# Fitting a minibinder to y4oW, substitution by substitution

The starting design is a 72-residue minibinder of helices, strands and loops, with no clearly defined position on its target, the uncharacterized protein y4oW from Sinorhizobium fredii. All structures and binding effects here are computed predictions, so experiments might tell a different story.

Target sequence: MRRESKQMTIFRSGDQPPGWCELTDFEFVDLTDQPLPIPLAAEKQRLLVTSGSCCVRSAEGAQVLSEGQFLDMDGANGPFTADAGEGAAQVLVFYGRWGNELGGCGVFKLGPDTPVPVRGDPVNYPKSTNFDSHYHDCDEYWVIIEGAGTVVVGSRSFEVEVGDCVAIGMGHHHDLSEVWSDVKGAYFETTLEGRKRFGHLWEHTHGPADVRPERV

Starting binder: MKLTEEQKELVLAIRKSGNIIAELTKEQFESISDKSEEIKEEFSEVSYDDDGKVYVYSHDFFYLVDKIFGIV

The predicted pose of the binder on its target:
Amino acid sequence: MRRESKQMTIFRSGDQPPGWCELTDFEFVDLTDQPLPIPLAAEKQRLLVTSGSCCVRSAEGAQVLSEGQFLDMDGANGPFTADAGEGAAQVLVFYGRWGNELGGCGVFKLGPDTPVPVRGDPVNYPKSTNFDSHYHDCDEYWVIIEGAGTVVVGSRSFEVEVGDCVAIGMGHHHDLSEVWSDVKGAYFETTLEGRKRFGHLWEHTHGPADVRPERV
Amino acid sequence: MKLTEEQKELVLAIRKSGNIIAELTKEQFESISDKSEEIKEEFSEVSYDDDGKVYVYSHDFFYLVDKIFGIV
Repeated sequence: MRRESKQMTIFRSGDQPPGWCELTDFEFVDLTDQPLPIPLAAEKQRLLVTSGSCCVRSAEGAQVLSEGQFLDMDGANGPFTADAGEGAAQVLVFYGRWGNELGGCGVFKLGPDTPVPVRGDPVNYPKSTNFDSHYHDCDEYWVIIEGAGTVVVGSRSFEVEVGDCVAIGMGHHHDLSEVWSDVKGAYFETTLEGRKRFGHLWEHTHGPADVRPERV
Repeated sequence: MKLTEEQKELVLAIRKSGNIIAELTKEQFESISDKSEEIKEEFSEVSYDDDGKVYVYSHDFFYLVDKIFGIV
């Protein structure tokens, strides 16, 4: 049963996310040395390794992935299985309806004492936040794997904890403004739109955001 | 133009680290950025600290380098 999110920006596995979201659900999966089937359950599906390393097997063969790497699970290559070999691993499976031209995806780590760069592109001005309040030419999703803190999306602030997914609509400035304990998160930048620029964008370097104001 | 094996290993290590910010030496950064006008333009405002280091956002650097040179 899916429950409707009470906070339009924050949802958890099994919630119904806001209608504009291309990400429709996600799931943490713990892997052992025993092969585990990973069912295909959505139009688009992506597996991201959030801890350890794993082997994903499909009709195309086997692919070894480590933390931060991902695999798009093409339905034509099913069925899929995954295992961690002699160790343990955790993966995050994303389900949804995103397009074919996407932004980046991976894992990020940030502690309360992580240094904020004071130099370098695009960081050559005074900073007041951890990710420098940037925007994208796509929607983005942050899933909190470890830790807790405060995120900002546009003019709004939200406390987040493990298992929360932050839905960040295209063009809305966002940042992890407070880190209360070491944060580990997954990021998934979905369909590129508008000018389709890749990566972090800042107004002082890249100009005004192409905001989608209804994606809140 | 192609990246050397050492340069590919550096970029992959940046991706694998999970750190938001990558630290590179001037030599590491310029040896890659000099191979592509697109990278040079995107990172045109970088500066070096007192120890000759440059700091870039890891995923911006990795994905642009991968886009241009096909690392993965």

Each round is compared with the current lead, the best design so far.

## Round 1: I71V

Problem: Binder I71 sits in a loop near the C-terminus, with no reliable contacts. What does trimming it to valine do?

Solution: Predicted stability stays about the same. The binder's position remains uncertain, and the starting design is kept.

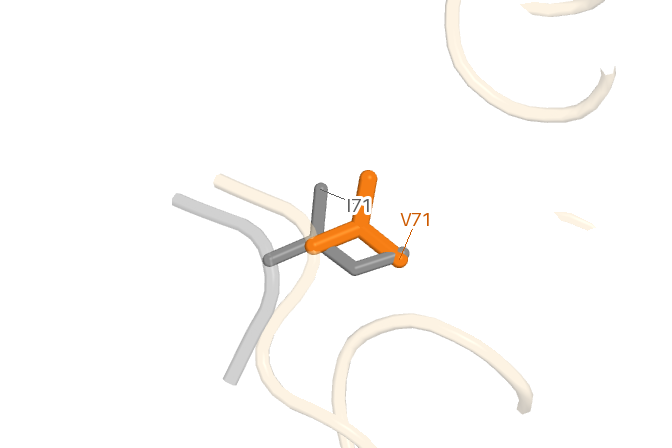
I71V, with the old side chain gray and the new one orange; target residues, blue in close-ups, are too distant to appear. In every panel, a dashed line is a polar contact in that particular model; the text follows the consensus of the predictions, so the two can differ.

## Round 2: E45T

Problem: Binder E45, in helix 3, also has no dependable partner. How does a shorter, uncharged threonine fare?

Solution: E45T is predicted to destabilize the complex and is dropped. Without a settled pose, contacts cannot say why.

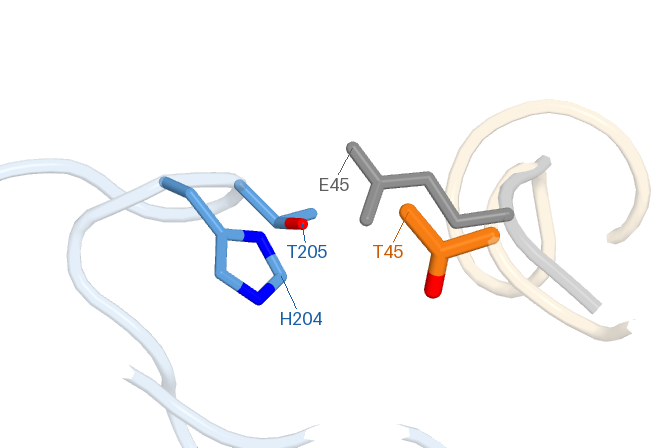
E45T near target H204 and T205, with the old binder overlaid on the new pose.

## Round 3: D49E

Problem: Binder D49 lies in strand 2, its contacts undefined. Does it matter if its side chain grows by a carbon and keeps its charge?

Solution: D49E is predicted to stabilize the complex greatly, and this becomes the current lead. The binder now has a defined pose, yet E49 makes no consistent contact with the target, so direct interactions do not explain the gain.

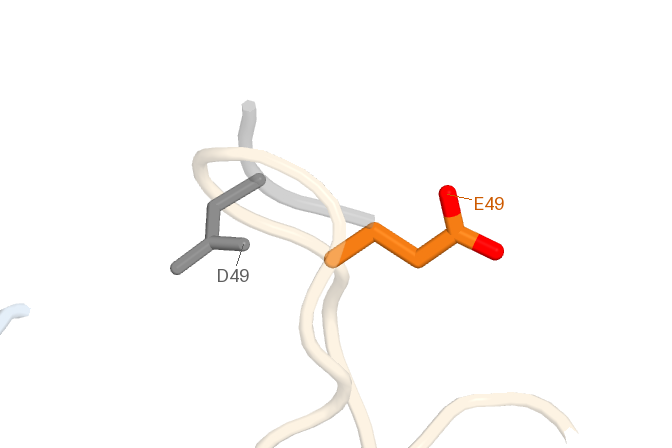
D49E, with the old binder overlaid on the new pose and no target residue within range.

## Round 4: E49D+S58M

Problem: Neither binder E49 nor S58, in helix 4, steadily touches the target. What if aspartate returns at 49 while methionine enters at 58?

Solution: The pair is predicted to destabilize the complex, so the current lead stands. D49 grazes target R119, and M58 rests against target F108 and Y187. The binder shifts, gaining some contacts but pulling its V46 and Y63 off target F198 and its Y57 off target W202. Those losses may outweigh the gains, though neither substitution can be blamed alone.

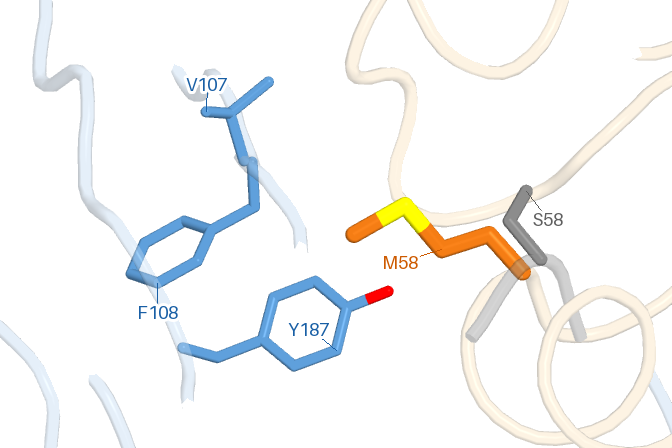
S58M beside target V107, F108 and Y187.

## Round 5: S58M+I71V

Problem: Binder S58 has no regular partner, while I71 now lies against target F70. What comes of enlarging the first and shrinking the second?

Solution: A large destabilization is predicted, and both are discarded. M58 meets target V107, F108 and Y187, while V71 only brushes target Q69. The pose moves again, separating binder K16, V46 and Y57 from target E67, F198 and W202, respectively. The new packing apparently cannot make up for what is lost.

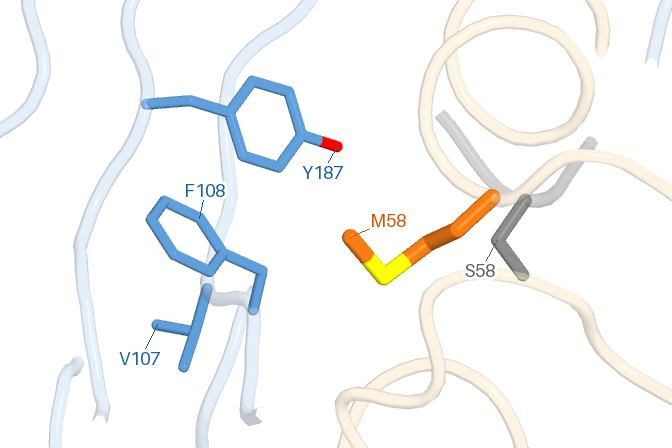
S58M with target V107, F108 and Y187 around it.

## Round 6: I71V

Problem: With E49 in place and binder I71 resting on target F70, what does valine do by itself?

Solution: This time I71V is predicted to destabilize the complex severely, and isoleucine stays. The binder loses its defined pose, suggesting that this version depends on packing against target F70. In round 1, there was no settled interface to lose.

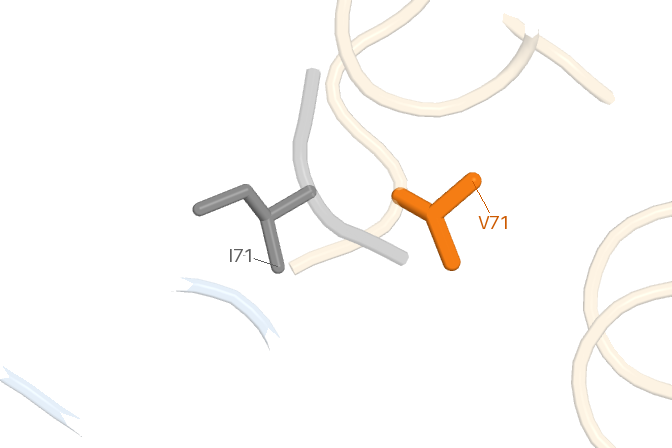
I71V, with the old binder superimposed on the new pose and no target residue near enough to draw.

## Round 7: I71M

Problem: Methionine is longer and more flexible than isoleucine. How does it serve in place of binder I71, against target F70?

Solution: I71M is predicted to stabilize the complex and joins D49E in the current lead. M71 contacts both Q69 and F70 on a target strand, probably helped by its reach. Elsewhere, binder R15 meets target Q69, binder E49 meets target R119, and binder E42 replaces V46 against target F198.

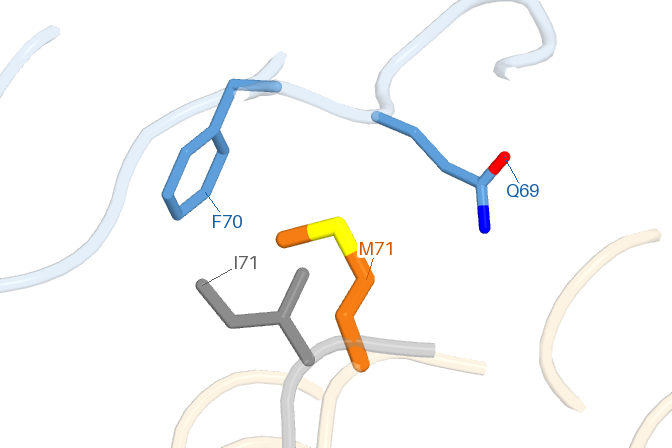
I71M alongside target Q69 and F70.

## Round 8: E42V

Problem: Binder E42, in helix 3, leans on target F198. How does hydrophobic valine compare beside that aromatic ring?

Solution: The complex is predicted to be strongly destabilized, so E42 remains. V42 touches target F198 and G199, but the binder moves. Despite new contacts elsewhere, its R15, I20 and E49 leave target Q69, L110 and R119, respectively. A reasonable local match seems to come at the expense of the wider fit.

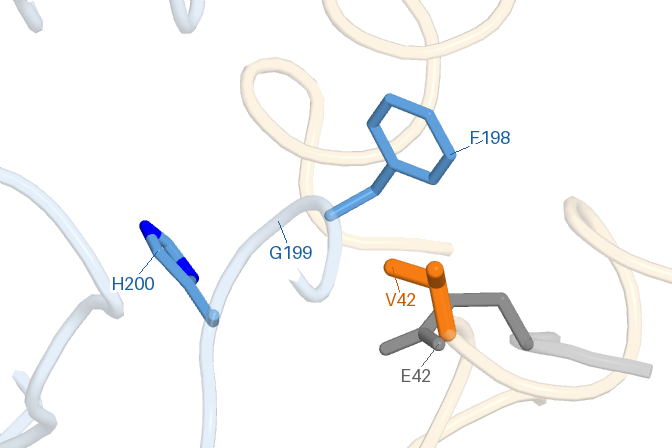
E42V near target F198, G199 and H200, with the old binder overlaid on the new pose.

## Round 9: E49D

Problem: Binder E49 now lies against target R119 and forms a salt bridge with it. What happens when the acid is shortened?

Solution: Predicted stability is essentially unchanged, and the current lead keeps E49. D49 scarcely reaches R119, but binder S47 gains a hydrogen bond to that arginine. Target D121 gains one to the backbone of binder Y57, while also sitting near the like-charged binder D60. These changes may offset one another, or the salt bridge may contribute little.

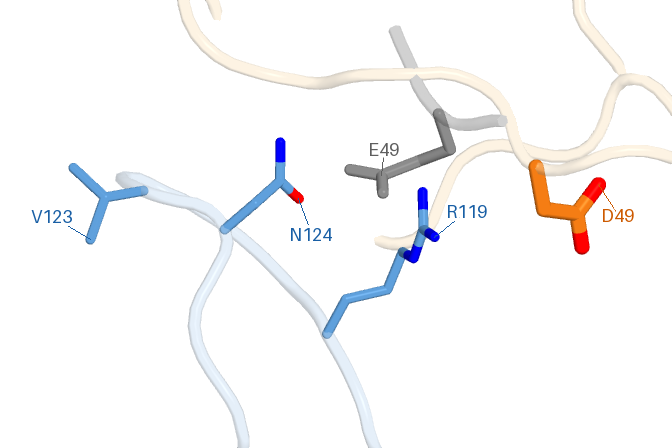
E49D with target R119, V123 and N124.

## Round 10: M71P

Problem: Binder M71 spans target Q69 and F70. What does proline do in this loop?

Solution: M71P is predicted to destabilize the complex sharply and is set aside. No clear pose survives. Proline has less reach and restricts the backbone, and either could disturb the fit.

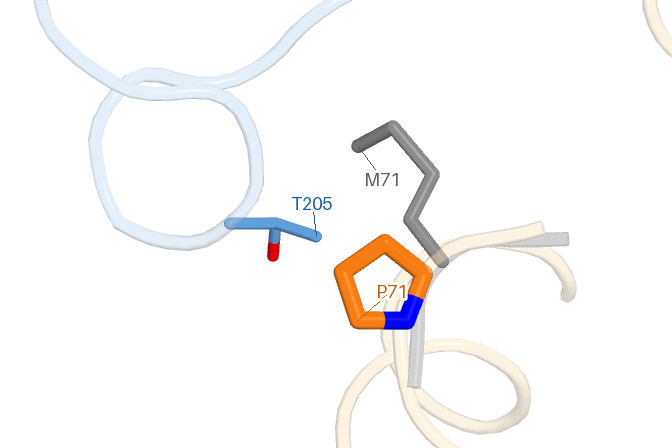
M71P near target T205, with the old binder superimposed on the new pose.

## Round 11: H59D

Problem: Binder H59, in helix 4, nestles against target Y187 and H200. What follows from swapping its ring for aspartate?

Solution: The prediction is a heavily destabilized complex, so histidine is retained. The binder's placement becomes uncertain. A short, charged side chain probably cannot reproduce the packing against those target rings.

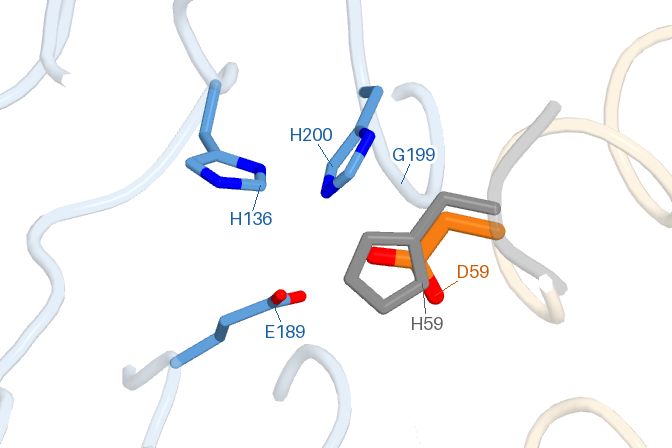
H59D near target H136, E189, G199 and H200, with the old binder overlaid on the new pose.

## Round 12: F62L+M71V

Problem: Binder F62, in helix 4, only skims target Y187, while M71 covers target Q69 and F70. What if both become smaller hydrophobic residues?

Solution: Together they are predicted to stabilize the complex, and both enter the current lead. L62 still just brushes Y187, and V71 makes faint contact with F70. Binder E42 leaves target F198, and binder E49 loses its packing and salt bridge with target R119.

These contacts do not explain the gain. However, this design differs from the round 6 variant only by F62L, so leucine makes the difference when valine occupies 71. It may let helix 4 settle more comfortably.

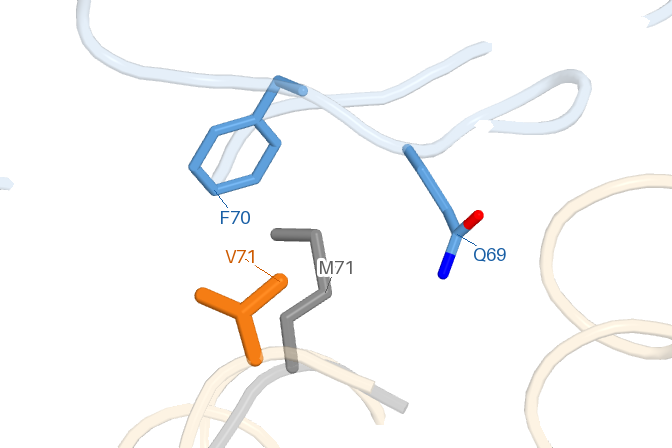
M71V next to target Q69 and F70.

## Round 13: Y48V+H59E

Problem: Binder Y48, in strand 2, rests on target R119, and binder H59 now contacts target F108 and Y187. How do valine and glutamate compare with these rings?

Solution: The complex is predicted to be about as stable as before, and the current lead holds. V48 has no lasting contact. E59 fits against target Y187 and H200 but approaches the negative charges of target E140 and E189. The pose shifts, bringing binder I20, E42 and V46 onto target N130, F198 and D121, respectively, which may compensate. Glutamate's length might preserve packing that aspartate cannot, though the paired substitution and different background leave this uncertain.

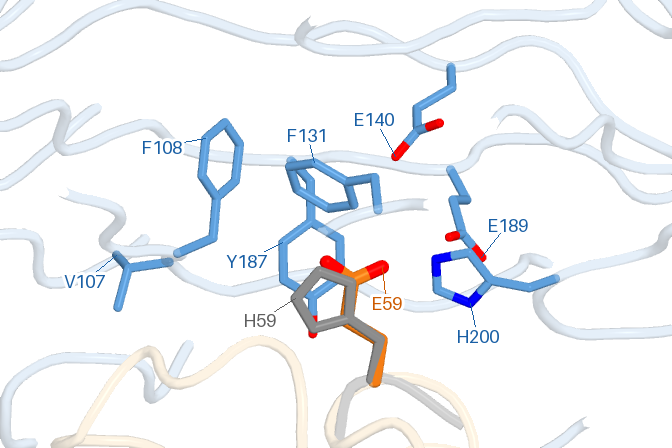
H59E among target residues including F108, E140, Y187, E189 and H200.

## Round 14: E49D

Problem: Binder E49 again lacks a consistent partner. What does aspartate do in this background?

Solution: E49D is predicted neither to stabilize nor to destabilize the complex appreciably, so E49 stays. D49 grazes target R119. Among other changes, binder E42 gains a salt bridge with target R197 while binder K16 leaves target E67, plausibly an even trade.

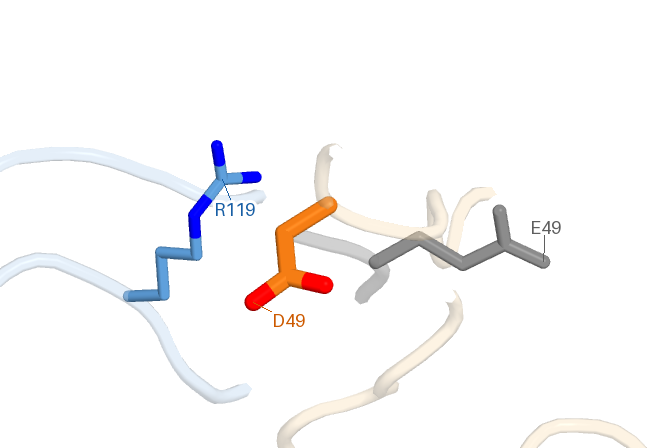
E49D beside target R119.

## The final design

The best design overall comes from round 12. It carries D49E+F62L+I71V relative to the start and is predicted to form a far more stable complex, with a well-defined interface.

Final binder: MKLTEEQKELVLAIRKSGNIIAELTKEQFESISDKSEEIKEEFSEVSYEDDGKVYVYSHDFLYLVDKIFGVV

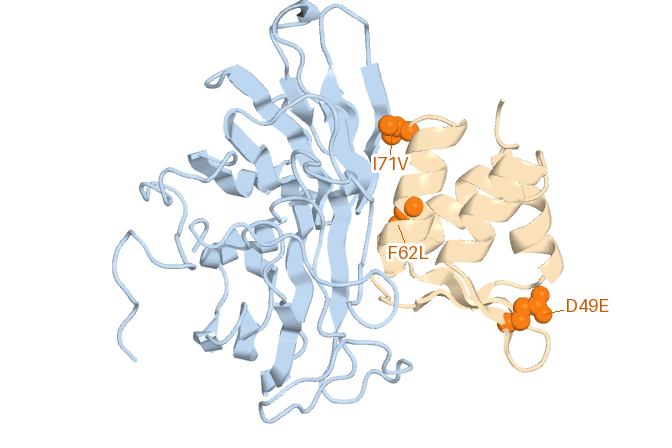
The whole final complex, with the target pale blue, the binder pale orange and the side chains that differ from the start as orange spheres.

## What y4oW wants from a binder

The predictions favor hydrophobic and aromatic side chains against the target's rings. Binder V46, Y63 and L64 gather around target F198, binder Y57 meets target W202, and binder H59 lies against target F108 and Y187. Binder I20 and I21 cover target F131 and V116, while binder Y48 rests on target R119. In helix 1, binder L12, R15 and K16 line the target stretch from S66 to Q69.

Hydrogen bonds complete the modelled fit. Binder D60 and Y63 bond to the target backbone at H200 and L102, respectively. The binder's own backbone bonds to target K109 through K16 and G18, and to target Q69 through V72.

Among the binder positions tested, the predictions favor glutamate at 49, although aspartate does about as well in later designs. Position 71 prefers methionine alongside F62, while valine works alongside L62. Position 59 suits histidine and tolerates glutamate when paired with Y48V.

The predictions argue against M71P, H59D, E42V, both combinations containing S58M and, in the starting design, E45T. Added hydrophobic contact can coincide with a poorer overall fit, so each substitution is best judged across the whole interface and in the design that will carry it.